# A minibinder at the helix-and-loop surface of a halobacterial output domain

The target, from a Natronomonas halobacterial output domain-containing protein: MPERDLITATDETNVVRAQYEWSSTDPSTAVIEAVSAVVEREPTKIEPLYSTIDPDALNAAIRSGSDAATTVSFPFAGRRVTVHGTGEIAVRSGTQNFE

The starting 63-residue minibinder: SISEEELVEAYLELMRENGISTDEAGRRIAESVAKELMEENLSDEEKREMVKEYMRWLFGVNV

The predicted pose of the binder on its target:
């Protein structure tokens, strides 16, 4: 193990994944739900999504790419969140970029 | 007094009015808002106003 700050060391092996159908679920609501479950806090107890990414822009970017493997990645609630056009949201246990 | 279920439905209605999906993920968010409001010492009128404030807070929409 490196001697760097182990609390902030990134080990990407701890990723929670959730599956959604973008035809029936807005990516924005899915992100809130997935992150809420990961951090074990109610949606009302985490930061607002729009502070890190415009929810309308996120939804538009994901839904516009019908054949593309579109991904959007952003920080939210101390986690790295990646939204895939395929229906997957990945929430990584990474509190900061340490590089 | 206003029930938790009535608050859930009020929030879901606001979500629909603002083009936000009200599927299972959306309902879980609405349930979280309603649960929070039932835990606070608020009048029915205050709860109805806070439903709108949570829409603004969570989604950044003007309601």
């Amino acid at each position: 193990m490196p001697e760097r700050d182990l609390i902030t060391a990134t080990d990407e092996t701890n990723v929670v994944r959730a599956q959604y159908e973008w035809s029936s679920t807005d990516p924005s609501t899915a992100v809130i739900e997935a992150v809420s479950a990961v951090v074990e806090r109610e949606p009302t107890k985490i930061e607002p999504l729009y502070s890190t990414i415009d929810p309308d822009a996120l939804n538009a970017a994901i839904r516009s790419g019908s054949d593309a493997a579109t991904t959007v990645s952003f920080p939210f609630a101390g986690r790295r969140v990646t939204v895939h056009g395929t229906g997957e949201i990945a929430v990584r246990s990474g509190t900061q970029n340490f590089e | 007094s206003i029930s938790e279920e009535e608050l859930v439905e009020a929030y879901l209605e606001l979500m629909r009015e603002n083009g936000i999906s009200t599927d299972e993920a959306g309902r879980r968010i609405a349930e979280s808002v309603a649960k929070e409001l039932m835990e606070e010492n608020l009048s029915d009128e205050e709860k109805r106003e806070m439903v709108k404030e949570y829409m603004r807070w969570l989604f950044g929409v003007n309601v």

## The site

The site comprised a target loop bearing Thr25 and Asp26, a helix presenting Thr29, Ile32 and Glu33, and the stretch from Glu42 to Tyr50. The binder met it with a loop and its second and third helices. All structures and changes in binding described here were computed from modelled interfaces, not measured. Each candidate carried mutations in the binder and was compared with the baseline, the best design up to that point.

## The binder's loop and the helices beyond it

The first candidate carried Ser21→Lys in the loop, where serine had hydrogen-bonded to the target's Asp26. Predicted engagement of the target intensified greatly, and this became the baseline. Lysine kept a hydrogen bond from its backbone to Asp26, added a salt bridge to it and lay along the target's Ser24 and Thr25. Its length and positive charge probably suited this acidic loop.

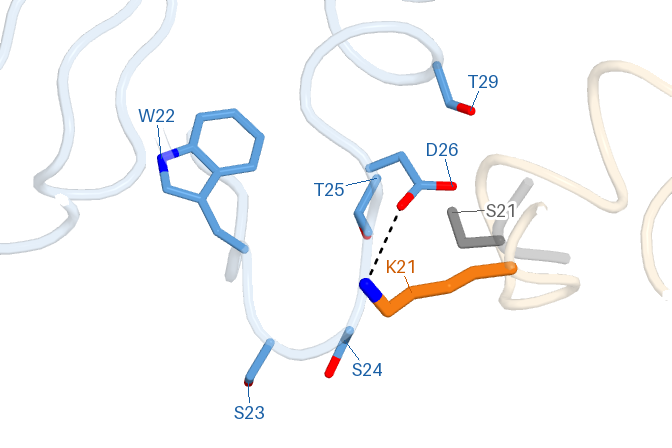
Ser21→Lys beside the target's Ser24, Thr25 and Asp26, with the old side chain gray, the new one orange and target residues blue. In every panel, a dashed line is a polar contact in that particular model; the text follows the consensus of the predictions, so the two can differ.

Leu58→Tyr altered a third-helix residue that rested against the target's Ile32 and Pro43. Introducing it was predicted to lower binding sharply, and leucine stayed. Tyrosine hydrogen-bonded to the target backbone at Pro43 and Thr44, while the binder's Phe59 lost touch with the target's Thr29. The larger ring may have been hard to accommodate in this version of the binder.

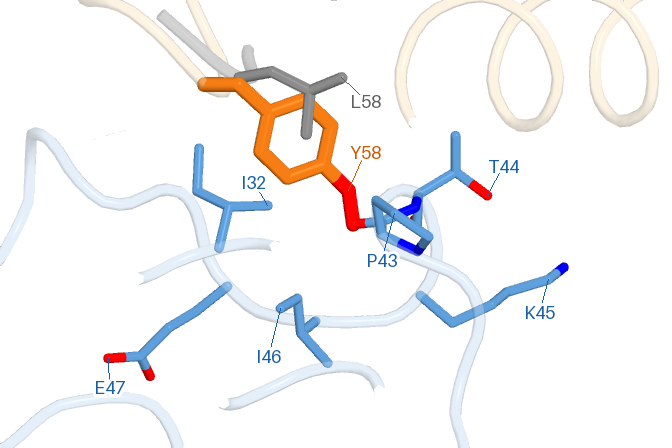
Leu58→Tyr near the target's Ile32, Pro43 and Thr44.

Asp23→Asn removed a charge from a loop residue that touched the target's Ser24 and hydrogen-bonded to Thr25. With it, the modelled binder held the target much less firmly, and the baseline stood. Asparagine kept the Thr25 bond and added one to the Ser24 backbone, although the binder's Trp57 lost a bond to the target's Ile46 backbone. These exchanges did not readily explain so large a loss.

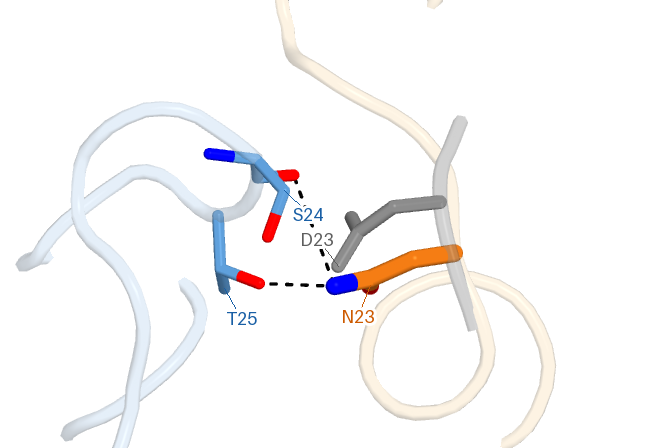
Asp23→Asn beside the target's Ser24 and Thr25.

The next candidate combined Gly26→Asn, Glu36→Leu and Trp57→Phe. In the second helix, Gly26 had grazed the target's Thr29 and Glu36 had formed a salt bridge with its Lys45. Trp57 had lain against the target's Glu47 and Pro48 and bonded to the Ile46 backbone. Computed engagement waned steeply, and all three were discarded. The binder could not be placed reliably. Added bulk, a lost charge pair or a smaller ring could each have contributed.

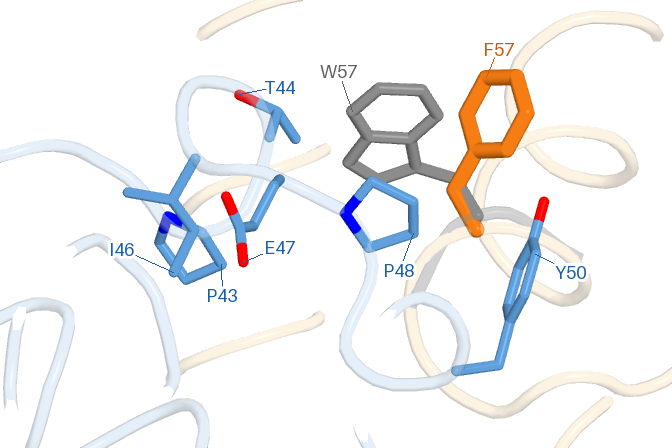
Trp57→Phe near the target's Ile46, Glu47 and Pro48, with the variant laid onto the earlier design's pose.

Lys21→Pro replaced the residue that paired with the target's Asp26. Introducing it lowered predicted binding, so lysine remained. Proline still lay against the target loop but made neither the salt bridge nor the backbone hydrogen bond. It has no charge and no backbone NH to donate, which suggested that these polar interactions mattered beyond simple surface contact.

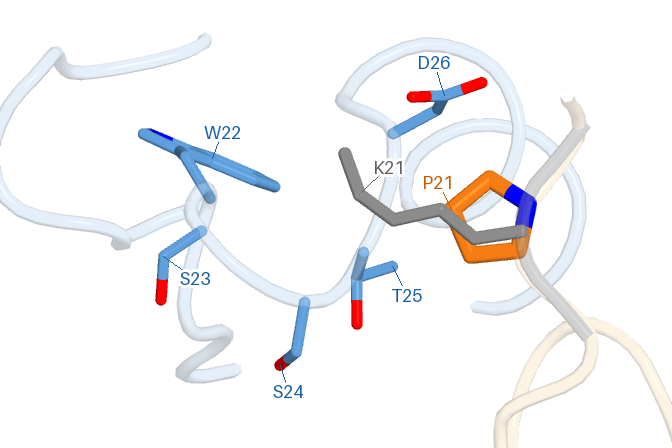
Lys21→Pro beside the target's Ser24, Thr25 and Asp26.

## Around the target's Thr29 and Tyr50

Ala25→Asp changed a second-helix residue in glancing contact with the target's Tyr20, Thr25, Thr29 and Glu33. With aspartate, the binder was expected to hold the target far less firmly, and alanine was retained. No dependable binding arrangement emerged. A carboxylate here may have been both cramped and repelled by Glu33.

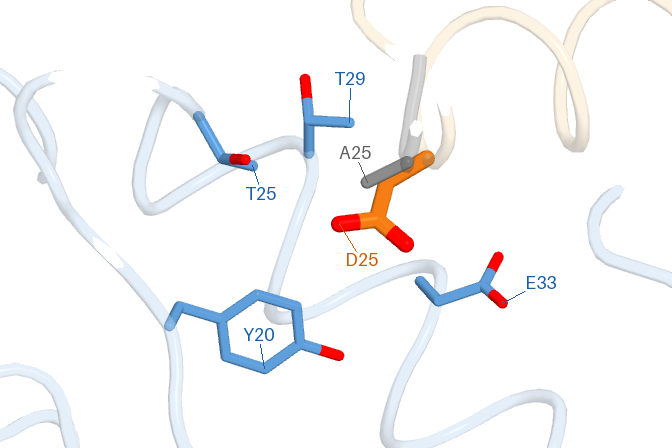
Ala25→Asp among the target's Tyr20, Thr25, Thr29 and Glu33.

Arg56→Gln affected a third-helix residue that only brushed the target's Tyr50. Modelled engagement persisted essentially unchanged, and the baseline kept arginine. Glutamine brushed Tyr50 just as lightly, so the positive charge apparently contributed little at this edge of the site.

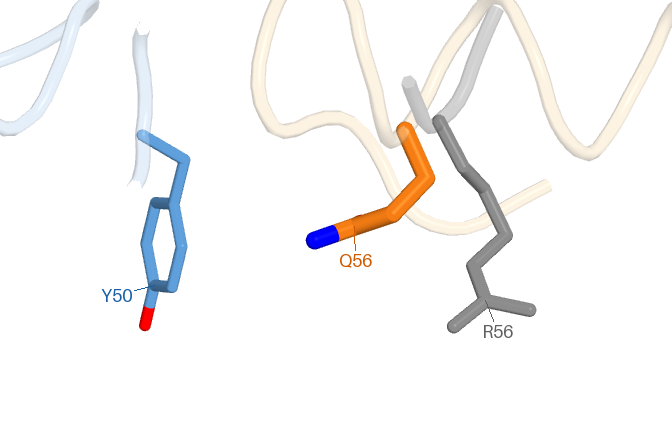
Arg56→Gln near the target's Tyr50.

Asp23→Thr returned to the loop residue that touched the target's Ser24 and bonded to Thr25. Introducing threonine was predicted to lower binding severely, and it was set aside. The model found no convincing placement for the binder. Threonine is shorter and branches next to the backbone, so it may have lacked the reach or shape this loop required.

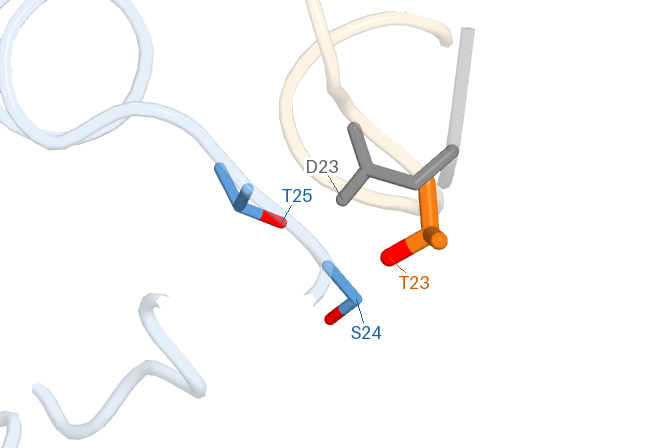
Asp23→Thr beside the target's Ser24 and Thr25.

Phe59→Tyr added a hydroxyl to a third-helix ring that sat against the target's Thr29 and Ile32. With it, the binder was predicted to hold the target more firmly, and this candidate became the baseline. The ring still met Ile32, and the residue now hydrogen-bonded to Thr29. Tyrosine probably suited a patch where a polar side chain adjoined a nonpolar one.

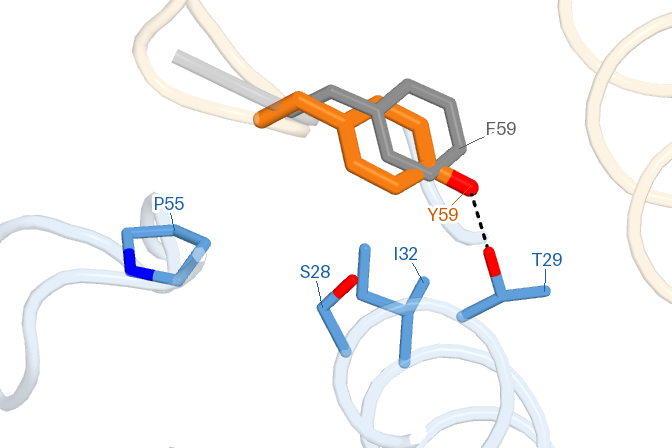
Phe59→Tyr beside the target's Ser28, Thr29 and Ile32.

## Facing the target's Pro43 and Thr25

Leu58→Tyr was then tried next to the new Tyr59, in a baseline where leucine touched the target's Pro43. Computed engagement again waned sharply, and leucine stayed. Tyrosine reached the target's Ile32 and bonded to the backbone of Pro43 and Thr44. These favorable-looking contacts left the loss unexplained.

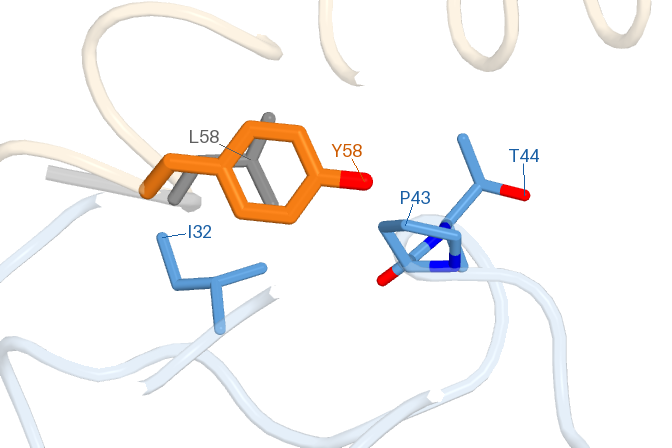
Leu58→Tyr near the target's Ile32, Pro43 and Thr44.

Asp23→Asn was also revisited, with aspartate still touching the target's Ser24 and Thr25 and bonding to the latter. Introducing it lowered predicted binding greatly, leaving the baseline in place. Asparagine bonded to Thr25 and the Ser24 backbone but no longer nestled against them. Looser packing may have played a part, though the contacts offered no firm explanation.

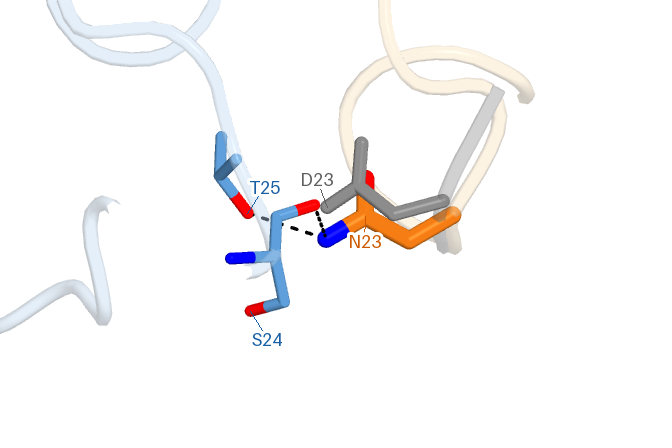
Asp23→Asn beside the target's Ser24 and Thr25.

Another candidate joined Asp23→Asn, Gly26→Ala and Leu58→Tyr. The original residues had, respectively, bonded to the target's Thr25, grazed its Thr29 and rested on its Pro43. With all three, the modelled binder held the target more firmly, and they entered the baseline together.

Asn23 and Tyr58 made the same hydrogen bonds as in the single mutants, and Ala26 still only skimmed Thr29. Nearby contacts shifted: the binder's Ile29 moved from the target's Pro43 to Thr29, its Arg56 settled against the target's Tyr50, and its Tyr59 left the target's Ile32. Alanine favors a helix more than glycine does and may have helped the other two fit, but it was never tested alone. The gain belonged to the combination, even though two of its members had been costly separately.

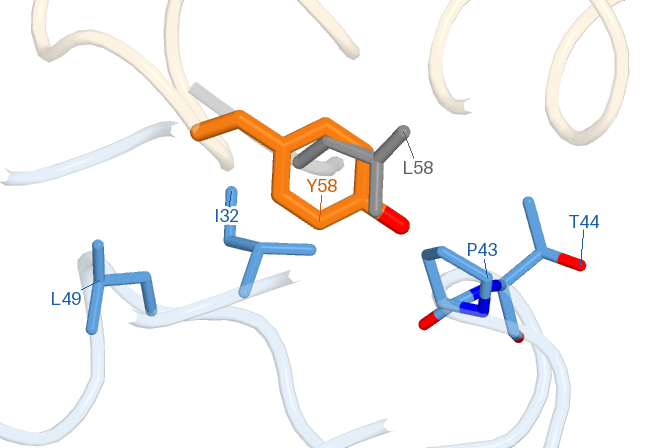
Leu58→Tyr, one of this candidate's three mutations, near the target's Ile32, Pro43 and Thr44.

Asn23→Ser shortened the residue that now bonded to the target's Thr25 and Ser24 backbone. Predicted engagement waned steeply, and asparagine was kept. Serine touched Thr25 but formed neither bond, and the binder's Trp57 lost a backbone bond to the target's Leu49. Like threonine, serine was probably too short to stand in for aspartate or asparagine.

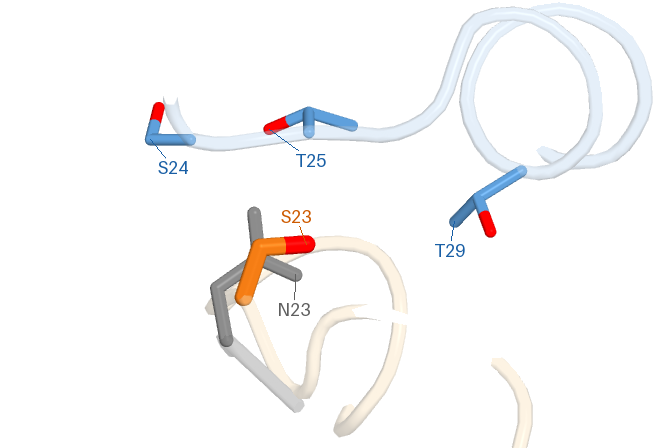
Asn23→Ser near the target's Ser24, Thr25 and Thr29.

## The binder's helices and the target's Thr29 and Lys45

Ala26→Glu put a long acidic side chain where alanine had skimmed the target's Thr29. Introducing it was expected to lower binding drastically, and it was not adopted. The binder's position on the target became uncertain. Crowding was a plausible cause, perhaps compounded by the negative charge of the target's Asp26.

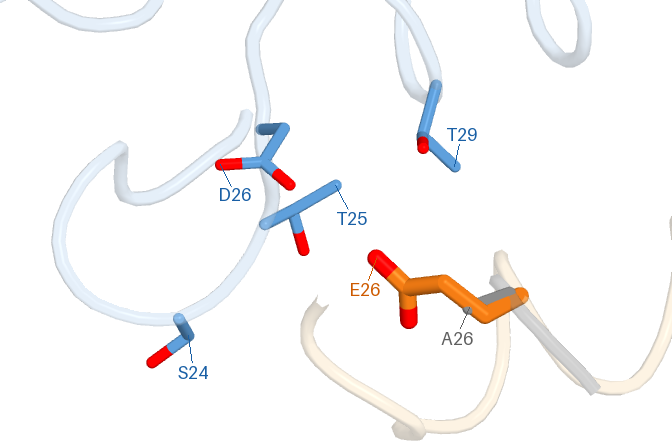
Ala26→Glu near the target's Thr25, Asp26 and Thr29.

Tyr11→Phe removed a hydroxyl from a first-helix residue that had no lasting contact with the target. With it, the binder was computed to hold the target more firmly, and this became the baseline. Phenylalanine made no steady contact either, so the interface did not explain the gain. Better packing within the binder was one possibility.

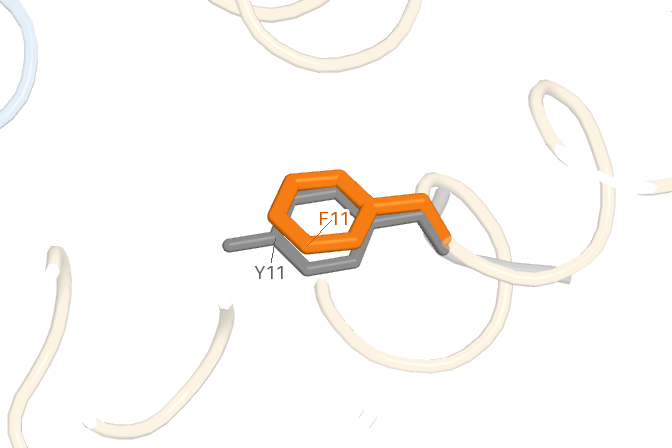
Tyr11→Phe, with no target residue close enough to be drawn.

Glu36→Gln neutralized the residue that lay against the target's Thr44 and formed a salt bridge with Lys45. Predicted engagement remained about the same, and glutamate stayed. Glutamine kept the Thr44 contact and hydrogen-bonded to both target residues, which apparently made up for the lost charge pair.

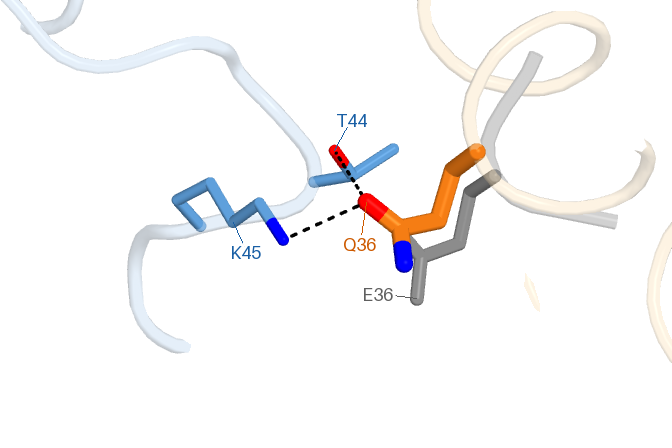
Glu36→Gln beside the target's Thr44 and Lys45.

Arg28→Gln, Glu36→Gln and Arg56→Tyr were made together. The first two residues had formed salt bridges with the target's Glu33 and Lys45, respectively, while Arg56 had lightly touched its Tyr50 and Pro55. Introducing the set lowered modelled binding greatly, and the baseline stood. No trustworthy arrangement of the complex was found. Because Glu36→Gln had been tolerated alone, suspicion fell on the other two mutations or on giving up both salt bridges at once.

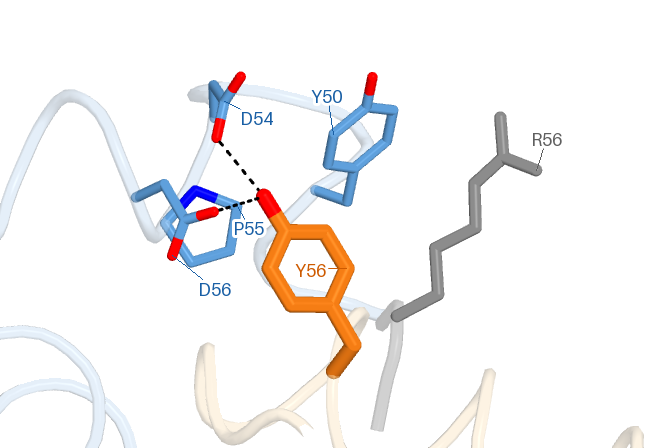
Arg56→Tyr, one of this candidate's three mutations, near the target's Tyr50, Asp54 and Pro55.

Ala26→Leu placed a large nonpolar group where alanine had grazed the target's Thr29. With leucine, the binder was predicted to hold the target much less firmly, and alanine remained. Leucine pressed against Thr29, while the binder's Ile29 shifted from there to the target's Pro43 and its Trp57 lost a backbone bond to the target's Tyr50. Together with the glutamate and asparagine candidates, this suggested too little room for a large side chain, charged or not.

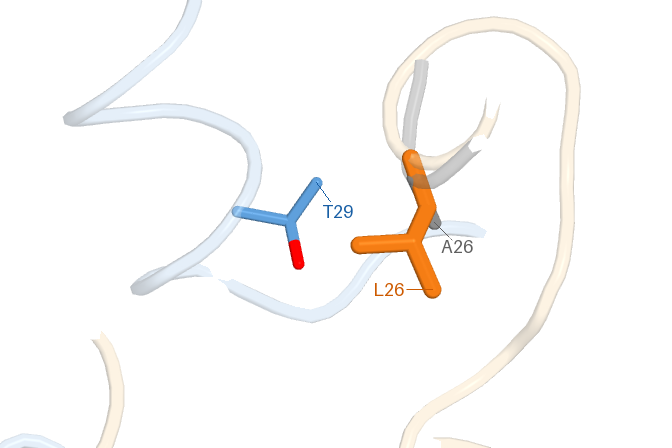
Ala26→Leu beside the target's Thr29.

## The whole interface

The best design carried Tyr11→Phe, Ser21→Lys, Asp23→Asn, Gly26→Ala, Leu58→Tyr and Phe59→Tyr. It was predicted to bind far better than the starting design, with a confidently modelled interface.

Its sequence: SISEEELVEAFLELMRENGIKTNEAARRIAESVAKELMEENLSDEEKREMVKEYMRWYYGVNV

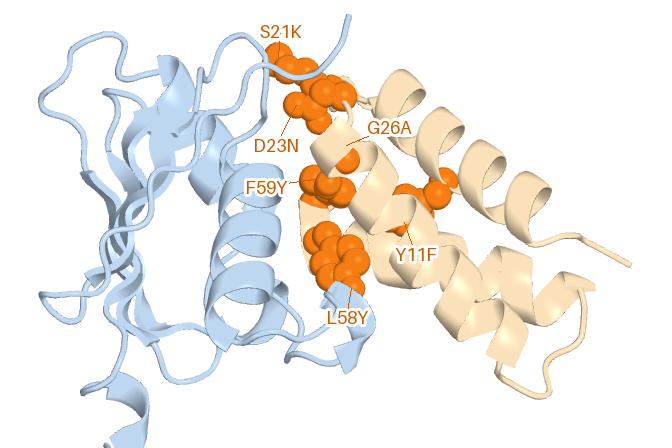
The final complex, with the target pale blue, the binder pale orange and side chains that differ from the start shown as orange spheres.

At the target's loop, the predictions favored lysine at binder position 21, offering both charge and a backbone NH to Asp26. Position 23 needed a hydrogen-bonding partner for Thr25 with the shape of aspartate or asparagine. Against the target's helix, they favored small residues at binder positions 25 and 26 and tyrosine at 59 to bond with Thr29. Tyr58, reaching the target backbone at Pro43 and Thr44, and Asn23 were favored only when introduced together with Ala26. Away from the interface, phenylalanine was preferred at position 11.

The rest of the modelled interface rested on the binder's Ile29 against the target's Thr29 and Ile32, its Ser32 and Tyr54 along the target's Glu42 to Thr44, and its Trp57 along Pro48 to Tyr50. Binder Arg28 paired with the target's Glu33, and position 36 accepted glutamate or glutamine opposite the target's Lys45. The predictions disfavored proline at binder position 21, serine or threonine at 23, aspartate at 25 and bulk at 26. They also cautioned against judging a mutation by its added contacts alone, since its value could depend on the mutations that accompanied it.